A lone tyrosine near the end of the chain marks one edge of this binding site, a largely hydrophobic surface of helices and loops with scattered charges. The target is an HTH arsR-type domain-containing protein from Psittacicella.

Target sequence: MDIAKFSEIASALANENRVKIMSFIAEHGEQCAQGLLEHFHFSQPTMSQHIRVLRQSQLLIMRKEGRWQFFAINTALLNEFNAFIKTRMIDPISLEDLNPAFVNRLKFDYQKKSK

Starting binder, 71 residues in three helices: MSEEEKVALRLAYEFAKENGDSEETYEEFMKAIRKAFPDKSPEYIKYFAAAFAVTLILSRIERRKKKGKHQ

In silico complex, binder last:
């Protein structure tokens, strides 16, 4: 995976609603546009635009069955993207060099508590 | 990528591996990143968002695959 492709995928996933669409398909399997619209508070044009962006980045794969279009996750691409992050960006960083202040900020803000 | 950026990305990746199985956790993660780096452009922040998102999505794929193997 080159840097240009990596950046394209990162941009496609830099939208909360597109992440939710991907996560829903990951959990429930292939979906048609109508199935997605039943679960999301998007207009049909907005959903179509999200699907277009995810398809252009190749994160979603479309197959036709009769008149229906079904969208599935490109798992091989996701694994390649995750491996690129891990091997090219994460593994070269020593854990001993991690700044505890950054760790505490991320962990504190991430801790969801019902207290 | 600067040293600070590498550290932040490493932290985001490790946090996502430990906690990245819900959409609510993604939203709270993005709030934390914006708070930690208020002067960084949206382009810079997108890599943190993407790293977390992929972890979440892959976790959901694995959970779905394992449902048929348990019980």
């Amino acid at each position: 995976m080159d840097i240009a492709k990596f950046s394209e995928i990162a941009s496609a996933l830099a939208n909360e609603n597109r992440v939710k669409i991907m996560s829903f398909i990951a959990e429930h399997g292939e979906q048609c546009a109508q199935g997605l619209l039943e679960h999301f508070h998007f207009s049909q044009p907005t959903m179509s635009q999200h699907i277009r962006v995810l398809r252009q980045s190749q994160l979603l794969i479309m197959r036709k069955e009769g008149r229906w279009q079904f969208f599935a996750i490109n798992t091989a691409l996701l694994n390649e993207f995750n491996a690129f992050i891990k091997t090219r960006m994460i593994d070269p960083i020593s854990l001993e060099d991690l700044n505890p202040a950054f760790v505490n900020r991320l962990k504190f803000d991430y801790q969801k508590k019902s207290k | 990528m600067s040293e600070e950026e590498k550290v932040a990305l490493r932290l985001a990746y490790e946090f996502a591996k430990e906690n990245g199985d819900s959409e609510e956790t993604y939203e709270e993660f993005m709030k934390a990143i914006r708070k930690a780096f208020p002067d960084k452009s949206p382009e810079y922040i997108k890599y943190f968002a993407a790293a977390f998102a992929v972890t979440l999505i892959l976790s959901r794929i694995e959970r779905r695959k394992k449902k048929g193997k348990h019980q």

Every structure here is a computed model, and every binding outcome a prediction rather than a measurement. Substitutions are always in the binder, and target residues are labelled as such.

## Trial 1: V7L, E27R, A50G

V7, in helix 1, touches target L98 and F102. E27, in helix 2, pairs with target K20 but sits near like-charged E16. A50, in helix 3, meets target A10 and F81. Together the substitutions produce tighter predicted binding, and this variant becomes the running best.

L7 additionally reaches target L95 and V103. R27 pairs with target E16, though now near like-charged K20. G50 makes little contact, but may let the helices settle closer: binder Y26 gains a hydrogen bond to the target L13 backbone. The credit cannot be divided among them.

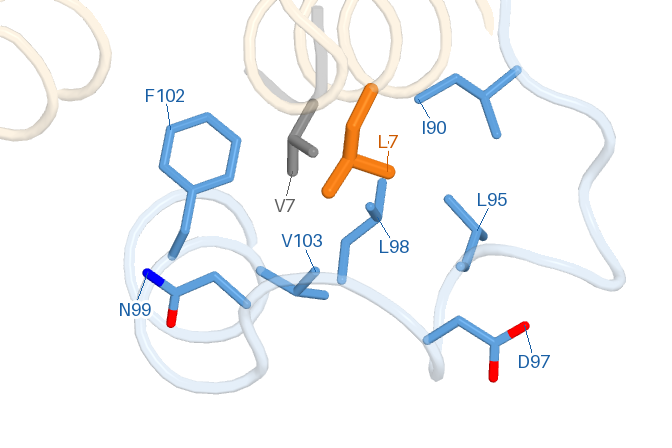
V7L near target L95, L98, F102 and V103, with the old side chain gray, the new orange and target residues blue. Throughout, dashed lines are the polar contacts of just the one model drawn; the description keeps to bonds found in a majority of the models.

## Trial 2: Y47A, V54S, T55S

Along helix 3, Y47 covers target F6, S7 and A10, V54 meets target L78, F81 and N82, and T55 grazes that asparagine. The change seems to hurt predicted binding. S54 hydrogen-bonds to target N82, but A47 scarcely reaches the surface. One polar bond probably cannot repay the lost hydrophobic packing.

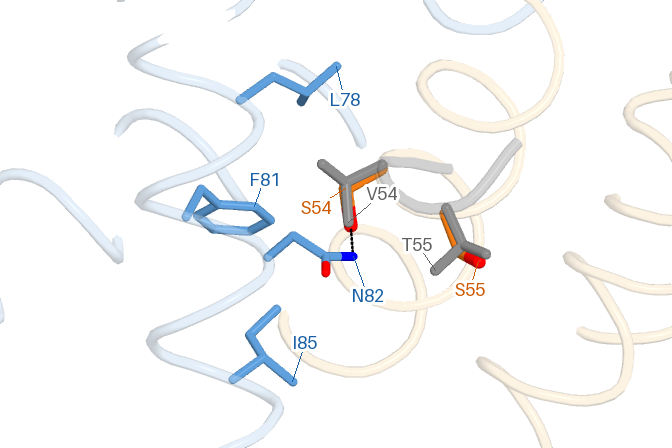
V54S and T55S beside target L78, F81, N82 and I85.

## Trial 3: K6Q, L7P, L58D

K6 touches target I90, L7 the patch around target L98, and L58 target L78 and N82. This set is predicted to underperform the running best badly. No reliable complex emerges. Proline may disrupt helix 1, while aspartate would put charge against a leucine.

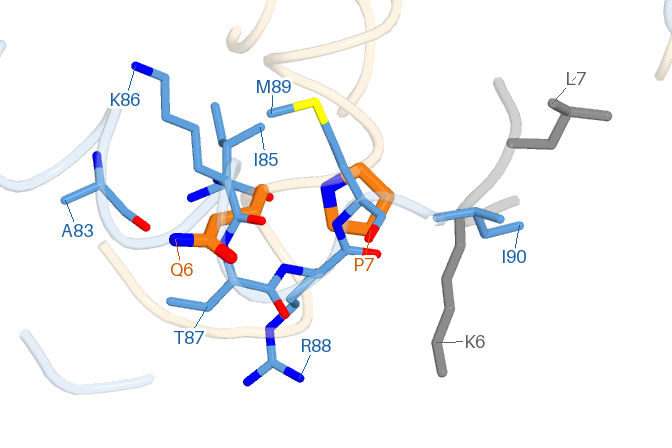
L7P and K6Q, overlaid on the earlier pose, near target R88, M89 and I90.

## Trial 4: E28H, A36L, Y47T

E28 has no lasting contact, A36 touches target F102, and Y47 covers target F6, S7 and A10. In this variant, modelled binding is much weaker than in the running best. L36 shifts to target L106, and T47 meets target F6 and M89. Binder F37 loses target F102, and binder K46 its bond to target S7, suggesting that both patches are disturbed.

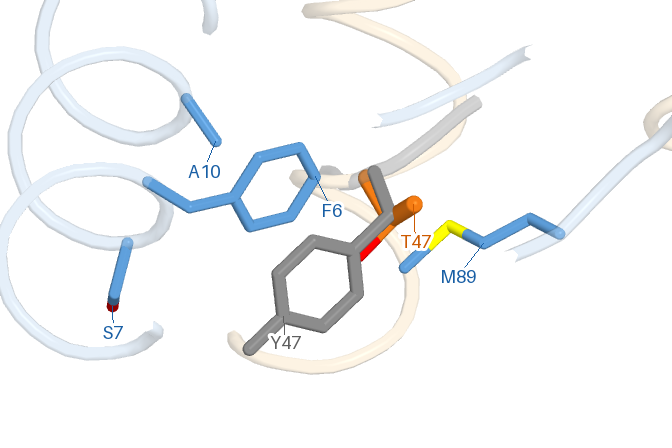
Y47T beside target F6, S7, A10 and M89.

## Trial 5: L11F, A51N, R60E

L11, A51 and R60 rest against target L106, I85 and A26, respectively. What these substitutions produce is far weaker predicted binding. The binder cannot be placed with confidence, so the cause is uncertain, though a larger, polar asparagine plausibly fits poorly against isoleucine.

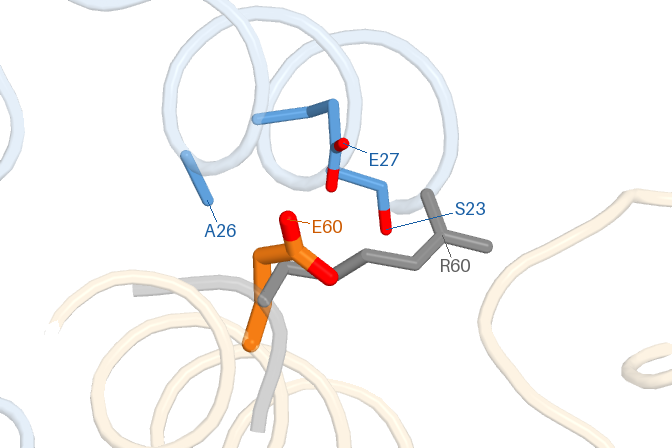
R60E, overlaid on the earlier pose, near target S23, A26 and E27.

## Trial 6: E23W, A36D, R60S

E23 and A36, in helix 2, touch target K20 and F102, while R60 meets target A26. The change appears to hurt greatly in the model. Yet W23 spreads over target E16, V19 and K20, and D36 forms a salt bridge with target R105. These additions may displace better contacts, since binder Y26 loses its bond to the target backbone.

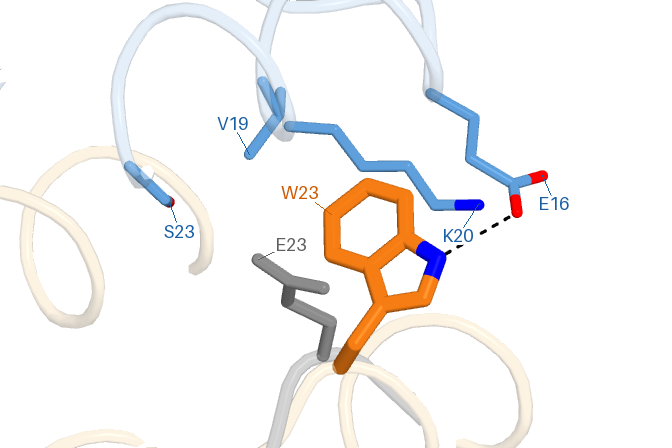
E23W beside target E16, V19, K20 and S23.

## Trial 7: E23D, R27F, I61V

E23 touches target K20, R27 pairs with target E16, and I61 meets target A26 and I73. Against the running best, this set is predicted to fall short. V61 keeps its partners, but the shorter D23 only grazes the target, and F27 lies against target E16 and K20 without a salt bridge. Lost charge pairing is a likely cost.

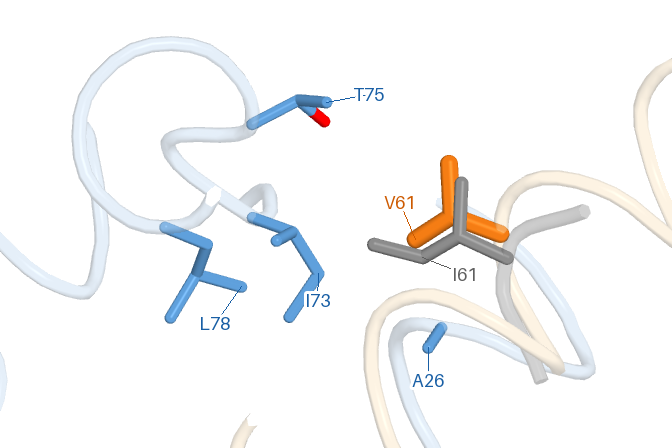
I61V among target A26, I73, T75 and L78.

## Trial 8: Y26R, R27Q, F37R

Y26 bonds to the target L13 backbone and lies against target E16 and V19. R27 pairs with that glutamate, and loop residue F37 meets target F102. Here, computed binding is much weaker than in the running best. R26 and Q27 merely brush target E16, and R37 finds no stable partner. Losing two aromatic contacts and a salt bridge probably explains the drop.

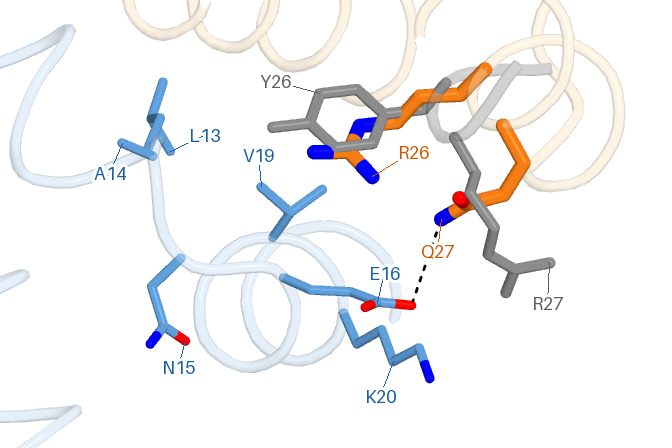
Y26R and R27Q near target L13, E16, V19 and K20.

## Trial 9: E24L, E28D, R64L

Neither E24 nor E28 has a lasting contact, while R64, late in helix 3, spans target E27, H28 and G29. The result is far weaker predicted binding. D28 reaches target K113, but L64 keeps only target E27. Leucine probably suits this polar edge poorly, and L24 adds hydrophobic surface without a target partner.

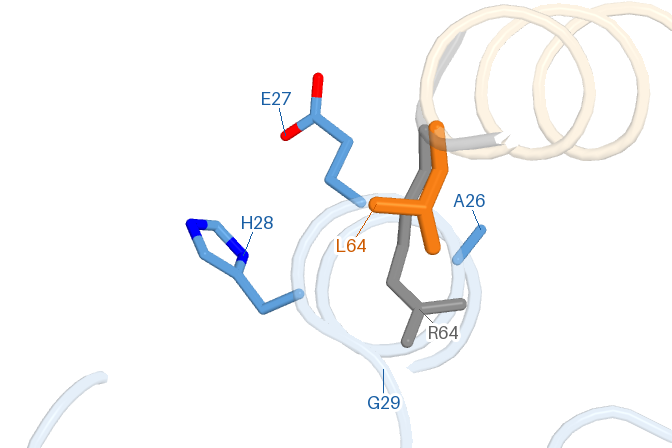
R64L beside target A26, E27, H28 and G29.

## Trial 10: E4Y, K6I, A53Y

E4 grazes target N99 and F102, K6 touches target I90, and A53 nestles against target L13 and V19. The change seems to damage predicted binding severely. No dependable arrangement is found; tyrosine may simply be too large for the space at binder position 53.

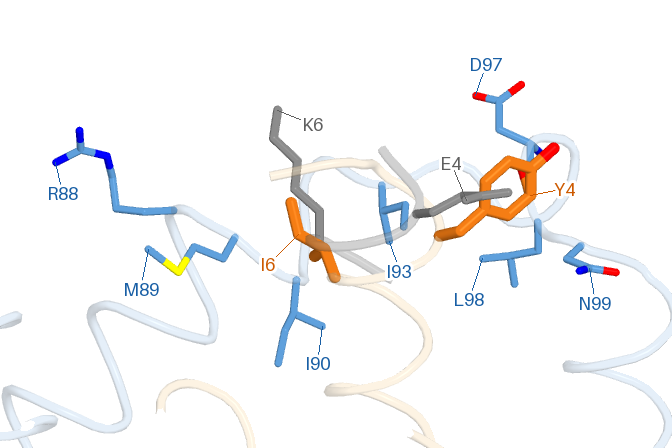
K6I and E4Y near target M89, I90, L98 and N99.

## Trial 11: R10I, L56Q, L58R

R10 touches target M89 and P92 and bonds to the target I90 backbone. L56 brushes target V19 and S23, and L58 meets target L78 and N82. This set is expected to trail the running best by far. Its placement is unresolved, but as in trial 3, a charge replaces binder L58, which may spoil hydrophobic packing.

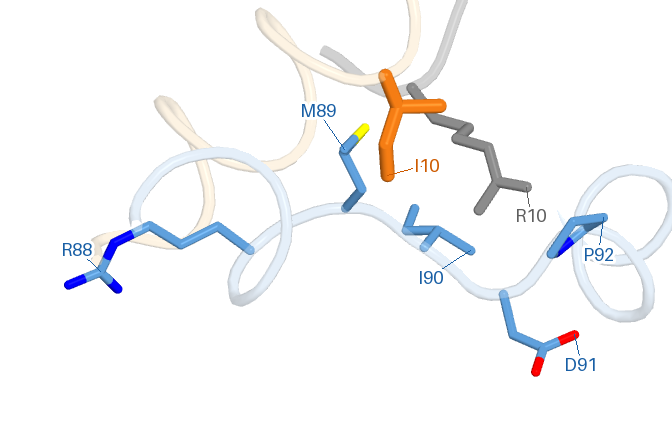
R10I, overlaid on the earlier pose, near target M89, I90 and P92.

## Trial 12: A53L, L58F, K67Q

A53 faces target L13 and V19, L58 faces target L78 and N82, and K67 has no stable partner. In this variant, predicted binding falls far below the running best. Again no trustworthy complex forms. Both interface substitutions stay hydrophobic, so excess bulk along helix 3 is the likelier problem.

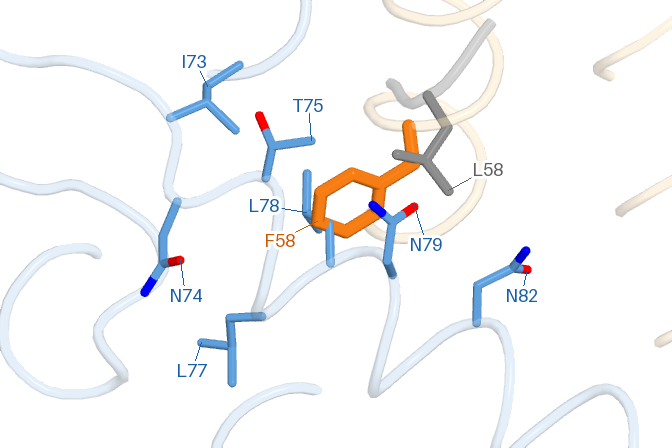
L58F, overlaid on the earlier pose, near target T75, L78, N79 and N82.

## Trial 13: E28R, Y47A, G68L

Of these, only Y47 consistently touches the target, at its F6, S7 and A10. The substitutions yield much weaker modelled binding. A47 keeps only target F6, and binder K46 loses its bond to target S7. That bond disappears in every variant replacing Y47, suggesting that the ring helps seat this end of helix 3, though it is never changed alone.

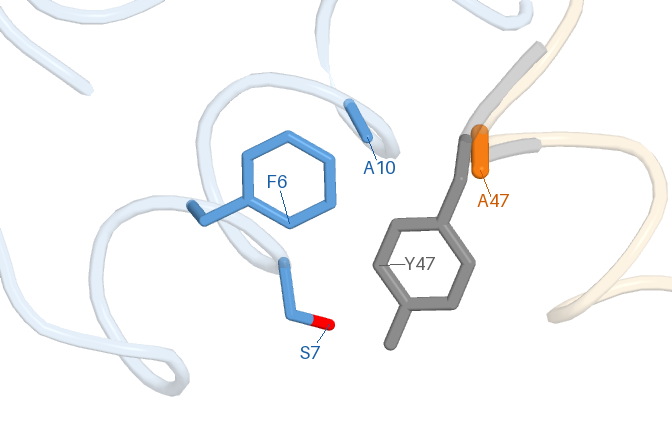
Y47A beside target F6, S7 and A10.

## Trial 14: R10V, E23D, K67R

R10 holds the target loop around I90, E23 touches target K20, and K67 lacks a partner. The change seems to hurt in the prediction. R67 gains a salt bridge with target E27, but V10 touches only target I90, without the hydrogen bond. Reduced loop coverage and valine's low helix preference may outweigh the gain.

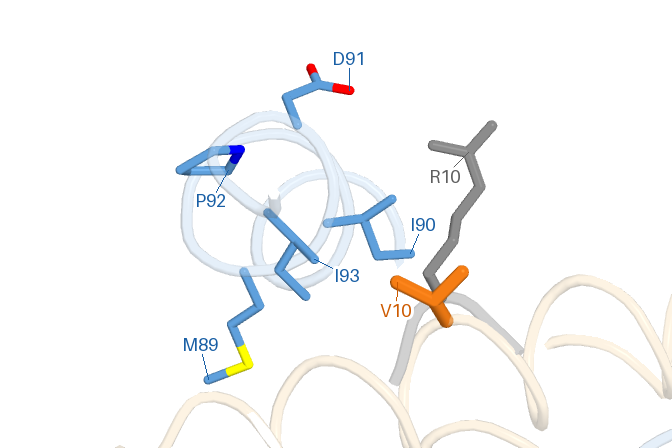
R10V beside target M89, I90, P92 and I93.

## Trial 15: A12G, K40A, K67R

A12 in helix 1, K40 in a loop and K67 in helix 3 all lack lasting target contacts. This set is predicted to outperform the running best by a wide margin, and replaces it.

R67 forms a salt bridge with target E27 and hydrogen-bonds to its backbone, a double role suited to arginine's branched tip. Elsewhere, binder K35 pairs with target D109, and binder E28 meets target Y110. K67R also appears in trial 14, so it does not guarantee improvement. G12 and A40 remain off the interface, and contacts do not explain any part they play.

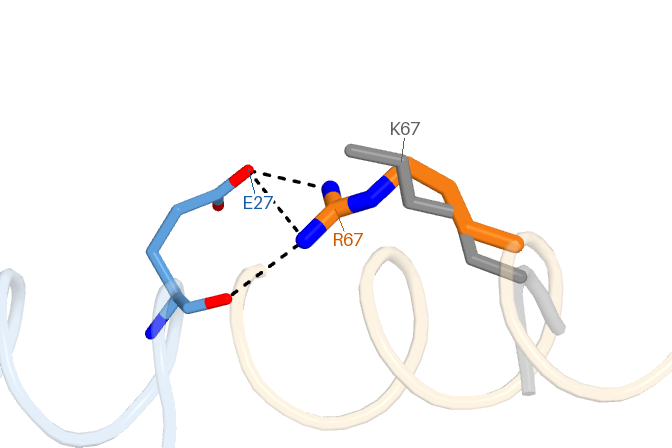
K67R beside target E27.

## Trial 16: K6R, R10L, T25A

K6 now lies along target R88, M89 and I90. R10 covers target M89, I90, P92 and L95 and bonds to the loop's backbone, while T25 touches target Y110. Predicted binding is about as strong as in the running best, which is retained.

R6 adds a bond to the target R88 backbone, and A25 loosens its contact. L10 loses the hydrogen bond but keeps the packing, so coverage may matter more here, unless gains and losses simply cancel.

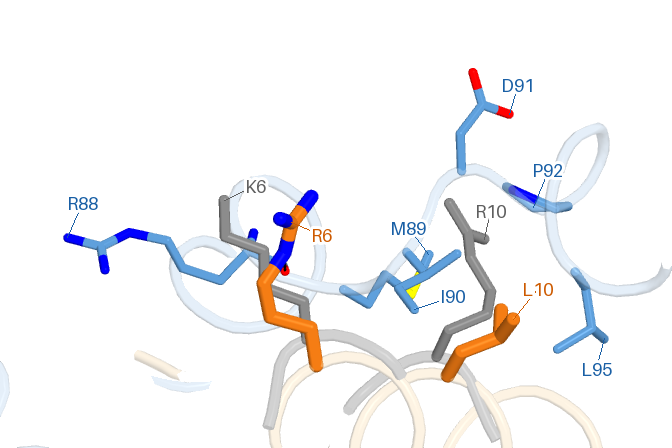
R10L and K6R along target R88, M89, I90, P92 and L95.

## Trial 17: R10W, N19T, K46E

R10 holds the same loop, N19 touches target Y110, and K46 hydrogen-bonds to target S7 and S11. What this set produces is far weaker computed binding. W10 meets only target I90 and L98, T19 hardly reaches the tyrosine, and E46 bonds to neither serine. Weakening three separate patches probably adds up.

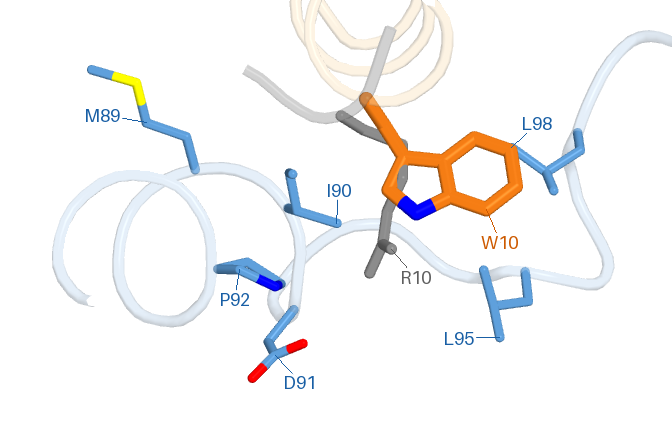
R10W near target M89, I90, L95 and L98.

## What the target asks of a binder

The best predicted design comes from trial 15 and carries V7L, A12G, E27R, K40A, A50G and K67R. Its interface is confidently modelled, and its expected binding is far better than that of the start.

Final sequence: MSEEEKLALRLGYEFAKENGDSEETYREFMKAIRKAFPDASPEYIKYFAGAFAVTLILSRIERRKKRGKHQ

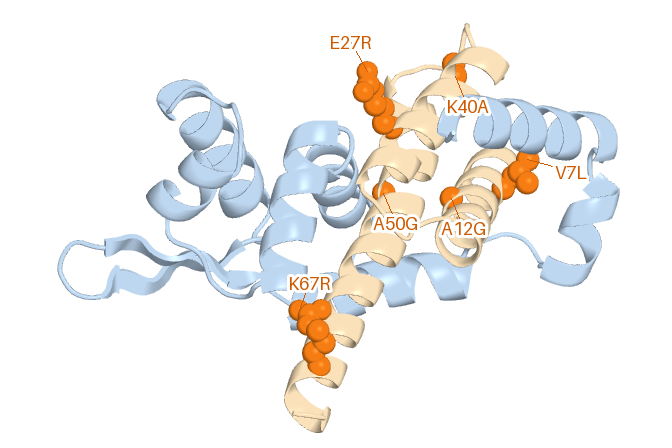
The final complex, with the target pale blue, the binder pale orange and side chains that differ from the start as orange spheres.

Because substitutions come in groups, lessons about single positions are inferences. The predictions favor a closely fitting hydrophobic face on binder helix 3: small residues at 50, 51 and 53, and aliphatic ones at 54, 58 and 61, against target L13, V19, I73, L78, F81 and I85. At one end, they favor aromatic Y47 on target F6, with K46 donating hydrogen bonds to target S7 and S11. At the other, they favor arginines at 60, 64 and 67 around target A26 and E27.

On the other helices, the models favor long side chains at binder 6 and 10 along the target loop around I90, with leucine apparently tolerated at 10. They also favor binder Y26 bonding to the target backbone and R27 near target E16. Binder aromatics F15, F29 and F37 cover the helix bearing target F102 and Y110.

The predictions argue against bulk at binder 53, charge or bulk at 58, proline in helix 1, and giving up the tyrosines at 26 and 47.